# Design review: a minibinder against SufU

The target is the zinc-dependent sulfurtransferase SufU from the Terrabacteria group.

Target sequence: MKLLEELYKEILLRHYKHPLNFRTLEGASVKMPGVNPSCGDSLELYLRLEDGRIAEAAWQGQGCAISMTSASLMSELIKGKTPPEALELTRKFKAMIVDGAEPAPELGDLRALAGVHKLHARVKCATLAWNTLEEALKE

Starting binder: REFDFDKRYERFLEVGEEAVENNDEDSIEKFKEITRELLSELRRRGDEMYLRFIREVAYDTYQLIEENQ

The predicted pose of the binder on its target:
């Protein structure tokens, strides 16, 4: 497996250049900051919860390509999900990144980040958005 | 002459992967050279976004090389 080519292929560069849902959200019901002290990455997650589902998700921030791509793809994936469904996706993503577990199919393009498991210094970059989501959904 | 970042980036990744896999002096030096050339061009162009991105990939490449030492 060619780790660099798989990890840093077009998907990462695309989301670094053109992140999805990269904006503030008027009328957000949840607004949650997240910071990665290891690399200085930061973001703010905005959720609008309606009828027990995540109706809209948006975020702003700054960071490395891995944290930007993770946040971008996460923000799109969680739309329409219930909090338990979003938390299950979080568990699957973290299993892939932290434990090197086989990438779950429902992670879609996020599976491109599987190689981060071997980049120990980047693990917190990949999980920043998801840790922020967990905090946001505790309320 | 026209600068094609996508083509230069594809080559940069290929050379970096060879350096990680072969982990020998020649392949690592080749990667250092192509990295310096790409960073120099991006710096000349004032392309701060790509400059930062290439530095990240290069850093990760060197971390992988060190782990194979």
């Amino acid at each position: 497996m060619k780790l660099l080519e798989e990890l840093y292929k077009e998907i990462l560069l695309r989301h670094y250049k053109h992140p999805l849902n990269f904006r503030t959200l008027e009328g957000a019901s949840v607004k949650m900051p997240g910071v990665n002290p290891s690399c200085g990455d930061s973001l703010e997650l905005y959720l609008r919860l309606e009828d027990g589902r995540i109706a809209e998700a948006a975020w702003q921030g700054q960071g490395c390509a891995i944290s930007m791509t993770s946040a971008s793809l996460m923000s799109e994936l969680i739309k329409g999900k219930t909090p338990p469904e979003a938390l299950e996706l979080t568990r699957k993503f973290k299993a892939m990144i932290v434990d090197g577990a086989e990438p779950a199919p429902e992670l879609g393009d996020l599976r491109a980040l599987a190689g981060v498991h071997k980049l120990h210094a980047r693990v917190k970059c990949a999980t920043l958005a998801w840790n922020t989501l967990e905090e946001a959904l505790k309320e | 002459r026209e600068f094609d970042f996508d083509k230069r980036y594809e080559r940069f990744l290929e050379v970096g992967e060879e350096a990680v896999e072969n982990n020998d002096e020649d392949s690592i030096e080749k990667f250092k050279e192509i990295t310096r050339e790409l960073l120099s061009e991006l710096r000349r162009r004032g392309d701060e976004m790509y400059l930062r991105f290439i530095r990240e990939v290069a850093y990760d490449t060197y971390q992988l090389i060190e782990e194979n030492q």

All structures and binding outcomes here are computed predictions, and none has been measured in an experiment.

## Phe5Val and Asp60Lys

The variant with Phe5Val and Asp60Lys, modelled against the target, shows a large loss in affinity relative to its parent, the starting design. In the parent, Asp60 on binder helix 3 forms a salt bridge with target Arg122, hydrogen-bonds to target Tyr8 and rests against target Leu119. Binder Phe5, on helix 1, only grazes target Leu13. The variant cannot be placed reliably on the target. Repulsion between lysine and Arg122 is a plausible cause, though the edits are not separated.

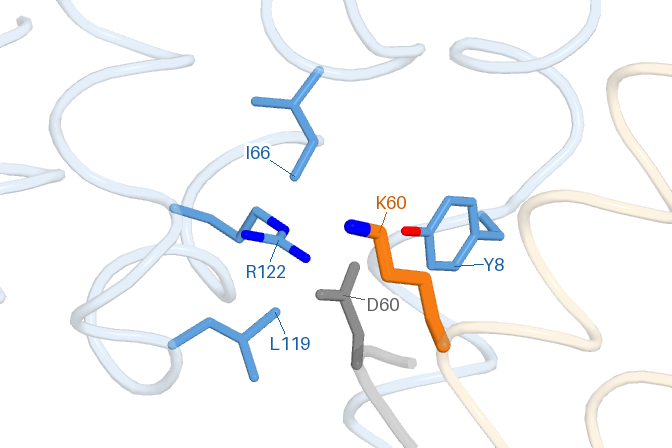
Asp60Lys, with the old side chain in gray, the new one in orange, and target Tyr8, Ile66, Leu119 and Arg122 in blue. In every panel, a dashed line is a polar contact in that particular model; only those that persist from model to model count as bonds in the text.

## Val57Glu

On this prediction, Val57Glu would make binding much weaker. The parent's valine, on helix 3, lies against the ring of target Tyr8, and with glutamate no dependable complex emerges. The likely problem is the cost of stripping water from a carboxylate at a nonpolar contact.

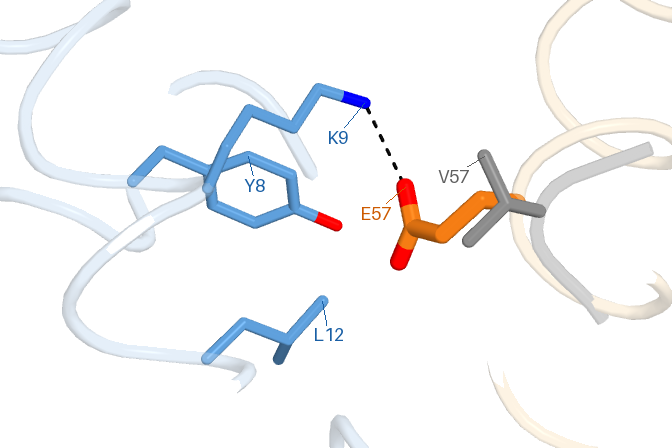
Val57Glu beside target Tyr8, Lys9 and Leu12.

## Glu17Val

With Glu17Val, predicted binding holds steady, and the parent is kept. Glu17, on binder helix 1, hydrogen-bonds to the backbone of target Leu3, Leu4 and Glu5, where a helix begins. Valine gives up those bonds but still touches Leu4, while binder Glu21 picks up target Met1. Either the glutamate's bonds are worth little overall, or the new packing offsets their loss.

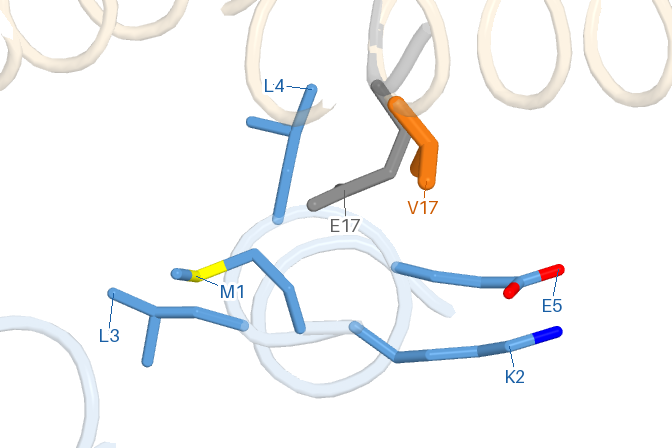
Glu17Val with target residues Met1 through Glu5.

## Phe53Trp and Asp60Tyr

Against the parent, Phe53Trp with Asp60Tyr is predicted to bind far more weakly. Phe53, on binder helix 3, nestles among target Tyr8, Leu13, Tyr16 and Ala65. The variant has no trustworthy bound arrangement to inspect. Tryptophan may crowd that site, and tyrosine cannot replace the salt bridge to target Arg122, so either edit could be responsible.

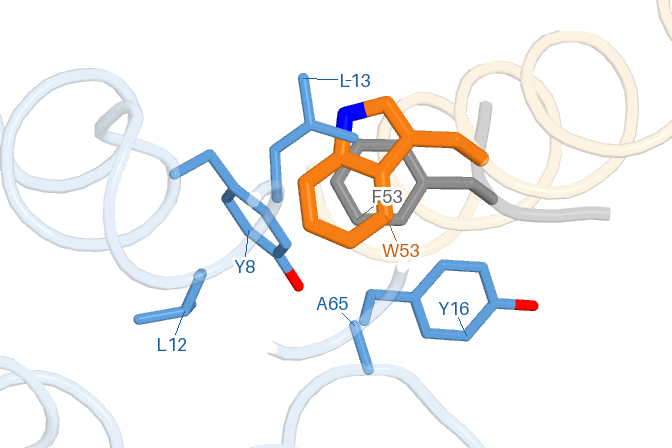
Phe53Trp among target Tyr8, Leu12, Leu13, Tyr16 and Ala65.

## Leu13Asn and Asp60Glu

The variant carrying Leu13Asn and Asp60Glu shows a computed loss in affinity. Binder Leu13, on helix 1, touches target Glu5 and Tyr8, whereas the polar asparagine reaches only Glu5. Binder Glu60 keeps the salt bridge to target Arg122 but drops the hydrogen bond to Tyr8, which now bonds to binder Glu56. Binder Glu17 also loses part of its hold on the target backbone. Keeping the charge at position 60 is evidently not enough to protect this pair of edits.

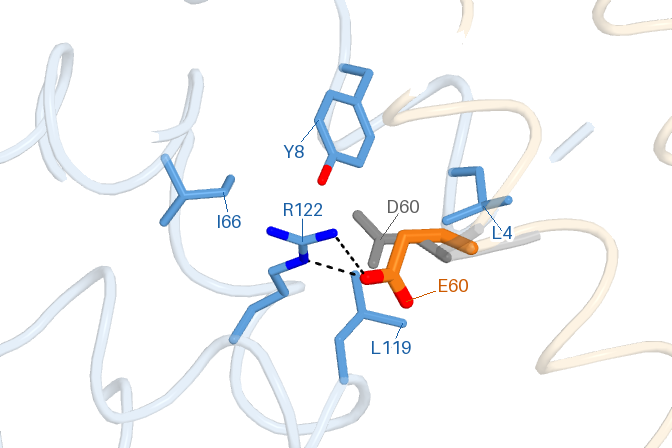
Asp60Glu with target Leu4, Tyr8, Leu119 and Arg122.

## Phe5Leu and Glu56Lys

Phe5Leu and Glu56Lys together are predicted to make binding weaker. Glu56, on binder helix 3, touches target Cys64 and hydrogen-bonds to the backbone of target Ala65. Lysine stays against Cys64, but loses the bond and brings a positive charge near target Arg122. Binder Leu5 makes no consistent contact, and binder Tyr50 loses its hydrogen bond to target Lys17. The charge reversal looks the likelier cause, though it is not tested alone.

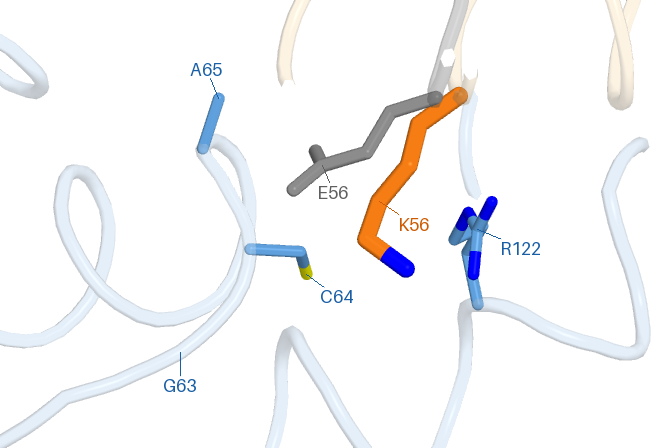
Glu56Lys near target Gly63, Cys64, Ala65 and Arg122.

## Tyr9Val and Asp60Phe

With Tyr9Val and Asp60Phe, modelled binding weakens sharply. Tyr9, on binder helix 1, hydrogen-bonds to the backbone of target Tyr8 and leans on target Leu13. The variant finds no convincing position on the target. Both edits remove polar groups that engage Tyr8, and phenylalanine offers target Arg122 no countercharge, which may together explain the result.

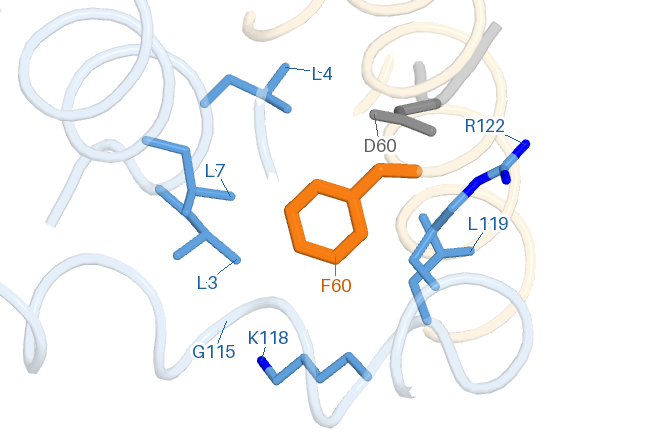
Asp60Phe with nearby target residues, including Leu4, Leu119 and Arg122.

## Phe5Tyr

Phe5Tyr is about equivalent to the parent in predicted binding and is not carried forward. The phenylalanine's glancing contact with target Leu13 disappears, as does the hydrogen bond from binder Tyr50 to target Lys17. Neither appears to contribute much.

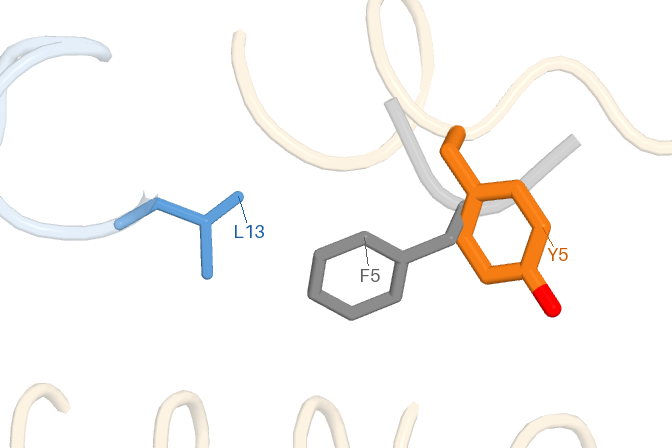
Phe5Tyr and target Leu13.

## Glu17Arg

Variant Glu17Arg, modelled against the target, shows essentially no change in affinity, so the parent stays. Arginine trades the backbone hydrogen bonds for a salt bridge with target Glu5. Binder Leu13 gains target Lys9, while binder Thr61 and Leu64 lose target Leu4 and Leu3, respectively. These gains and losses seem to cancel.

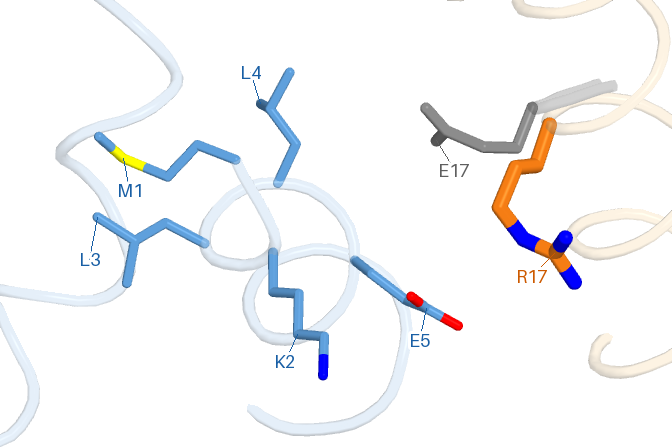
Glu17Arg alongside target Met1 through Glu5.

## Arg52Tyr and Asp60Gln

On this prediction, Arg52Tyr with Asp60Gln would make binding weaker. Binder position 52, on helix 3, only brushes target Tyr16 with either side chain. Glutamine at 60 reduces the salt bridge with target Arg122 to a hydrogen bond and loses the bond to target Tyr8. Binder Asp6 and Glu17 also approach like charges at target Glu10 and Glu5. The missing carboxylate is a reasonable explanation, although an effect of Arg52Tyr cannot be excluded.

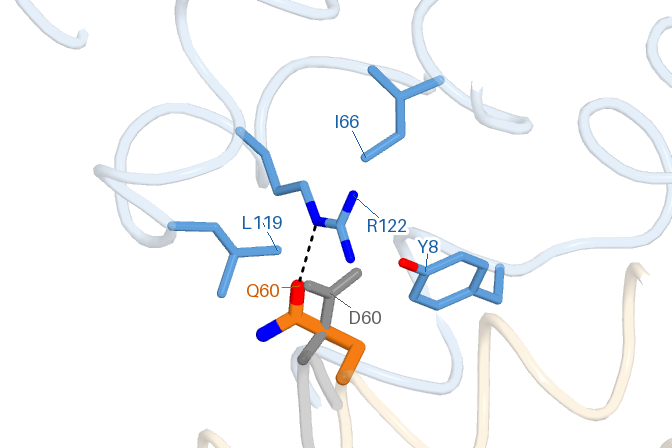
Asp60Gln with target Tyr8, Ile66, Leu119 and Arg122.

## Glu17Asp

With Glu17Asp, predicted binding improves, and this variant becomes the parent. Aspartate retains the contacts with target Lys2 and Leu4 and the hydrogen bonds to the backbone of Leu3, Leu4 and Glu5. The first turn of a helix exposes backbone NH groups that suit a carboxylate, and the shorter side chain may cap them while giving up less flexibility. That could explain why glutamate does no better than valine or arginine. The contacts alone do not show a gain: aspartate sits near the charge of target Glu5, and binder Asp60 and Leu64 lose some packing.

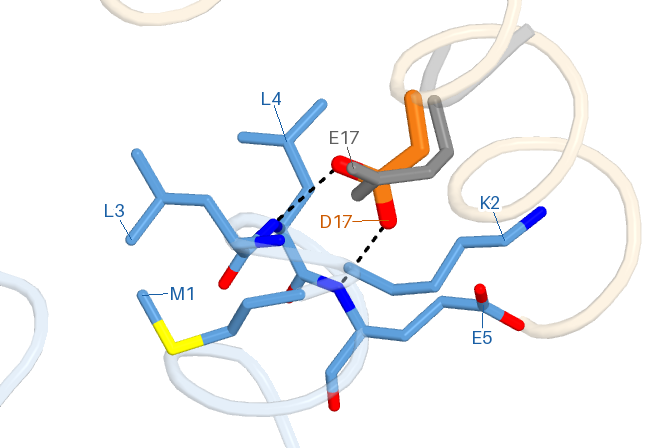
Glu17Asp beside target Met1, Lys2, Leu3, Leu4 and Glu5.

## Gly16Tyr

Compared with the new parent, Gly16Tyr is predicted to bind more weakly. Gly16, on binder helix 1, scarcely reaches target Leu4, and tyrosine only skims target Met1. Next door, binder Asp17 loses its contact with target Lys2 and its bond to the Leu3 backbone. The bulky ring probably disturbs the helix cap, and a new salt bridge from binder Asp6 to target Lys17 does not compensate.

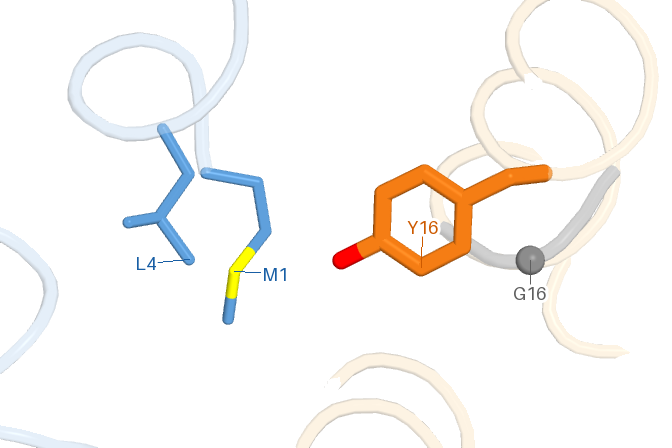
Gly16Tyr with target Met1 and Leu4.

## Leu13Thr and Glu56Met

The variant with Leu13Thr and Glu56Met shows a large computed loss in affinity. In the parent, binder Leu13 covers target Leu4, Glu5 and Tyr8, but threonine touches only target Lys9. Methionine lies against target Ala65 and Arg122 without the glutamate's hydrogen bond to the Ala65 backbone. The binder shifts on the target, and its Asp17 cap is partly undone. Loosening both helices at once may account for the size of the loss.

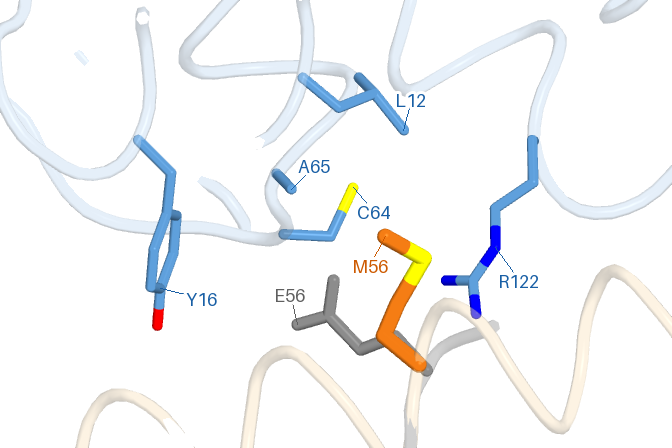
Glu56Met near target Tyr16, Cys64, Ala65 and Arg122.

## Tyr50Arg

On this prediction, Tyr50Arg would leave binding about the same, and it is not adopted. Tyr50, on binder helix 3, touches target Leu13 and Lys17 and hydrogen-bonds to the latter. Arginine gives up these contacts and puts a like charge near Lys17. The contacts do not explain this tolerance, though water may screen the charges.

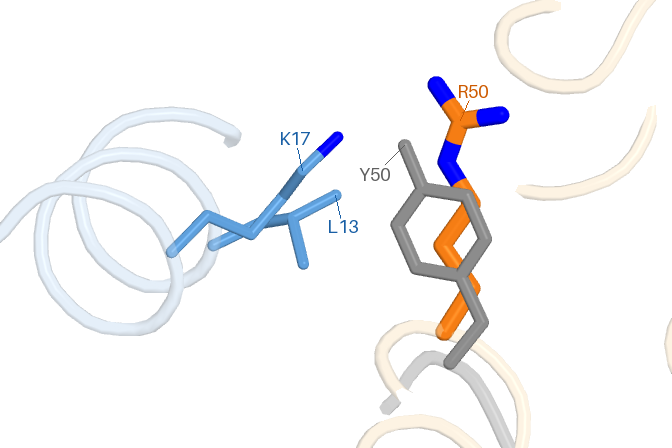
Tyr50Arg with target Leu13 and Lys17.

## Tyr9Leu and Val57Ile

With Tyr9Leu and Val57Ile, modelled binding improves, and both edits join Asp17 in the parent. Leucine forfeits the hydrogen bond to the backbone of target Tyr8 and makes only light contact with target Tyr8 and Leu13. Isoleucine sits against Tyr8 as valine does. Its extra carbon may fill the space better, or leucine may favor the binder's helix, but the contacts do not settle which edit helps.

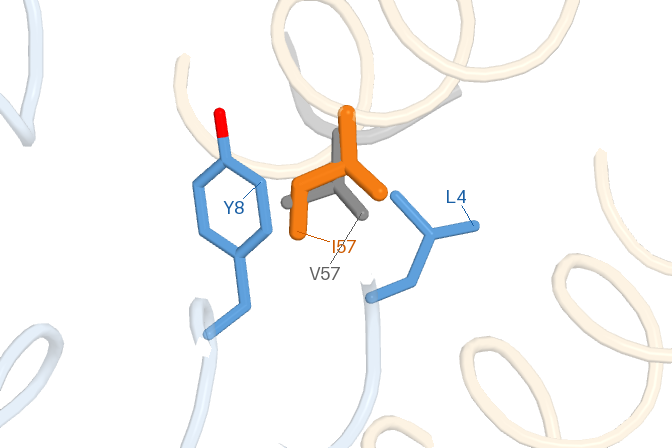
Val57Ile beside target Leu4 and Tyr8.

## Asp17Val and Met49Ile

Against this parent, Asp17Val with Met49Ile is expected to bind more weakly, and neither edit is kept. Valine touches target Glu5 but cannot cap the helix. Binder position 49, on helix 3, contacts target Tyr16 and Lys17 with either side chain. New hydrogen bonds from binder Glu21 to the target Met1 backbone and from binder Glu56 to target Tyr16 do not make up the difference. Losing the cap fits the earlier results, where valine matches glutamate and aspartate beats it, though Met49Ile may contribute.

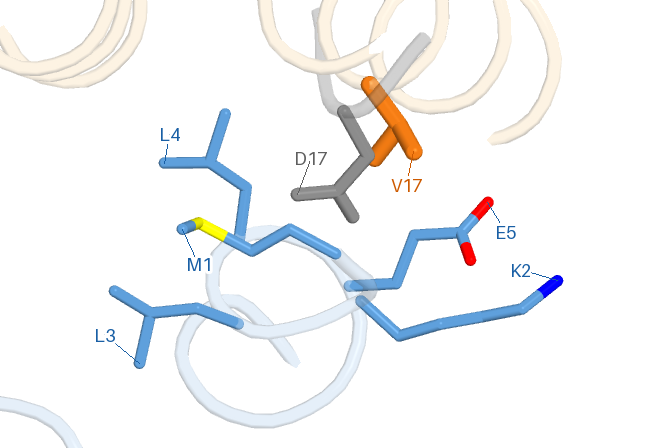
Asp17Val with target Met1 through Glu5.

## The resulting design and what SufU wants

The best design carries Tyr9Leu, Glu17Asp and Val57Ile. It is predicted to bind far better than the starting design, with a confidently modelled interface.

Final binder: REFDFDKRLERFLEVGDEAVENNDEDSIEKFKEITRELLSELRRRGDEMYLRFIREIAYDTYQLIEENQ

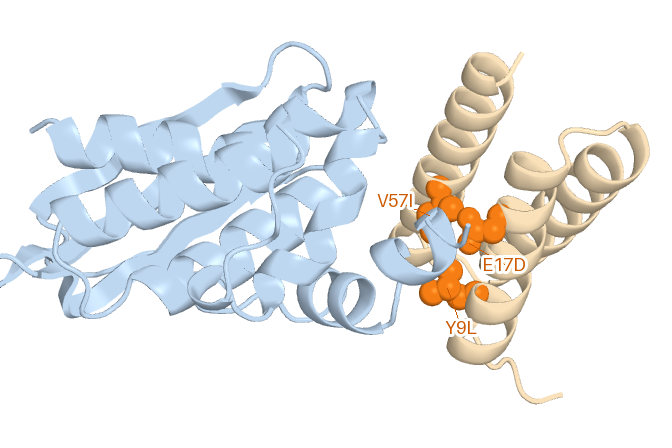
The final complex, with the target in pale blue, the binder in pale orange and the side chains changed from the start as orange spheres.

The predictions favor a nonpolar binder surface around target Tyr8, made of Leu13, Phe53 and Ile57, with Leu9 at its edge. Binder Thr61 and Leu64 extend it toward target Leu3, Leu4 and Leu119, though neither is tested by an edit.

They also favor well-placed carboxylates around that surface. Binder Asp17 caps the target's first helix, Glu56 meets the backbone of target Ala65, and Asp60 engages target Arg122 and Tyr8. The evidence is cleanest for Asp17, since positions 56 and 60 change only alongside other edits, although every such variant fares worse. Binder positions 5 and 50 look more forgiving, accepting tyrosine and arginine, respectively.

On these predictions, the changes to avoid in the binder are a negative charge at 57 and a bulky ring at 16. With less certainty, the same goes for small polar residues at 13, a larger ring at 53, and any of the tested replacements for Glu56 or Asp60.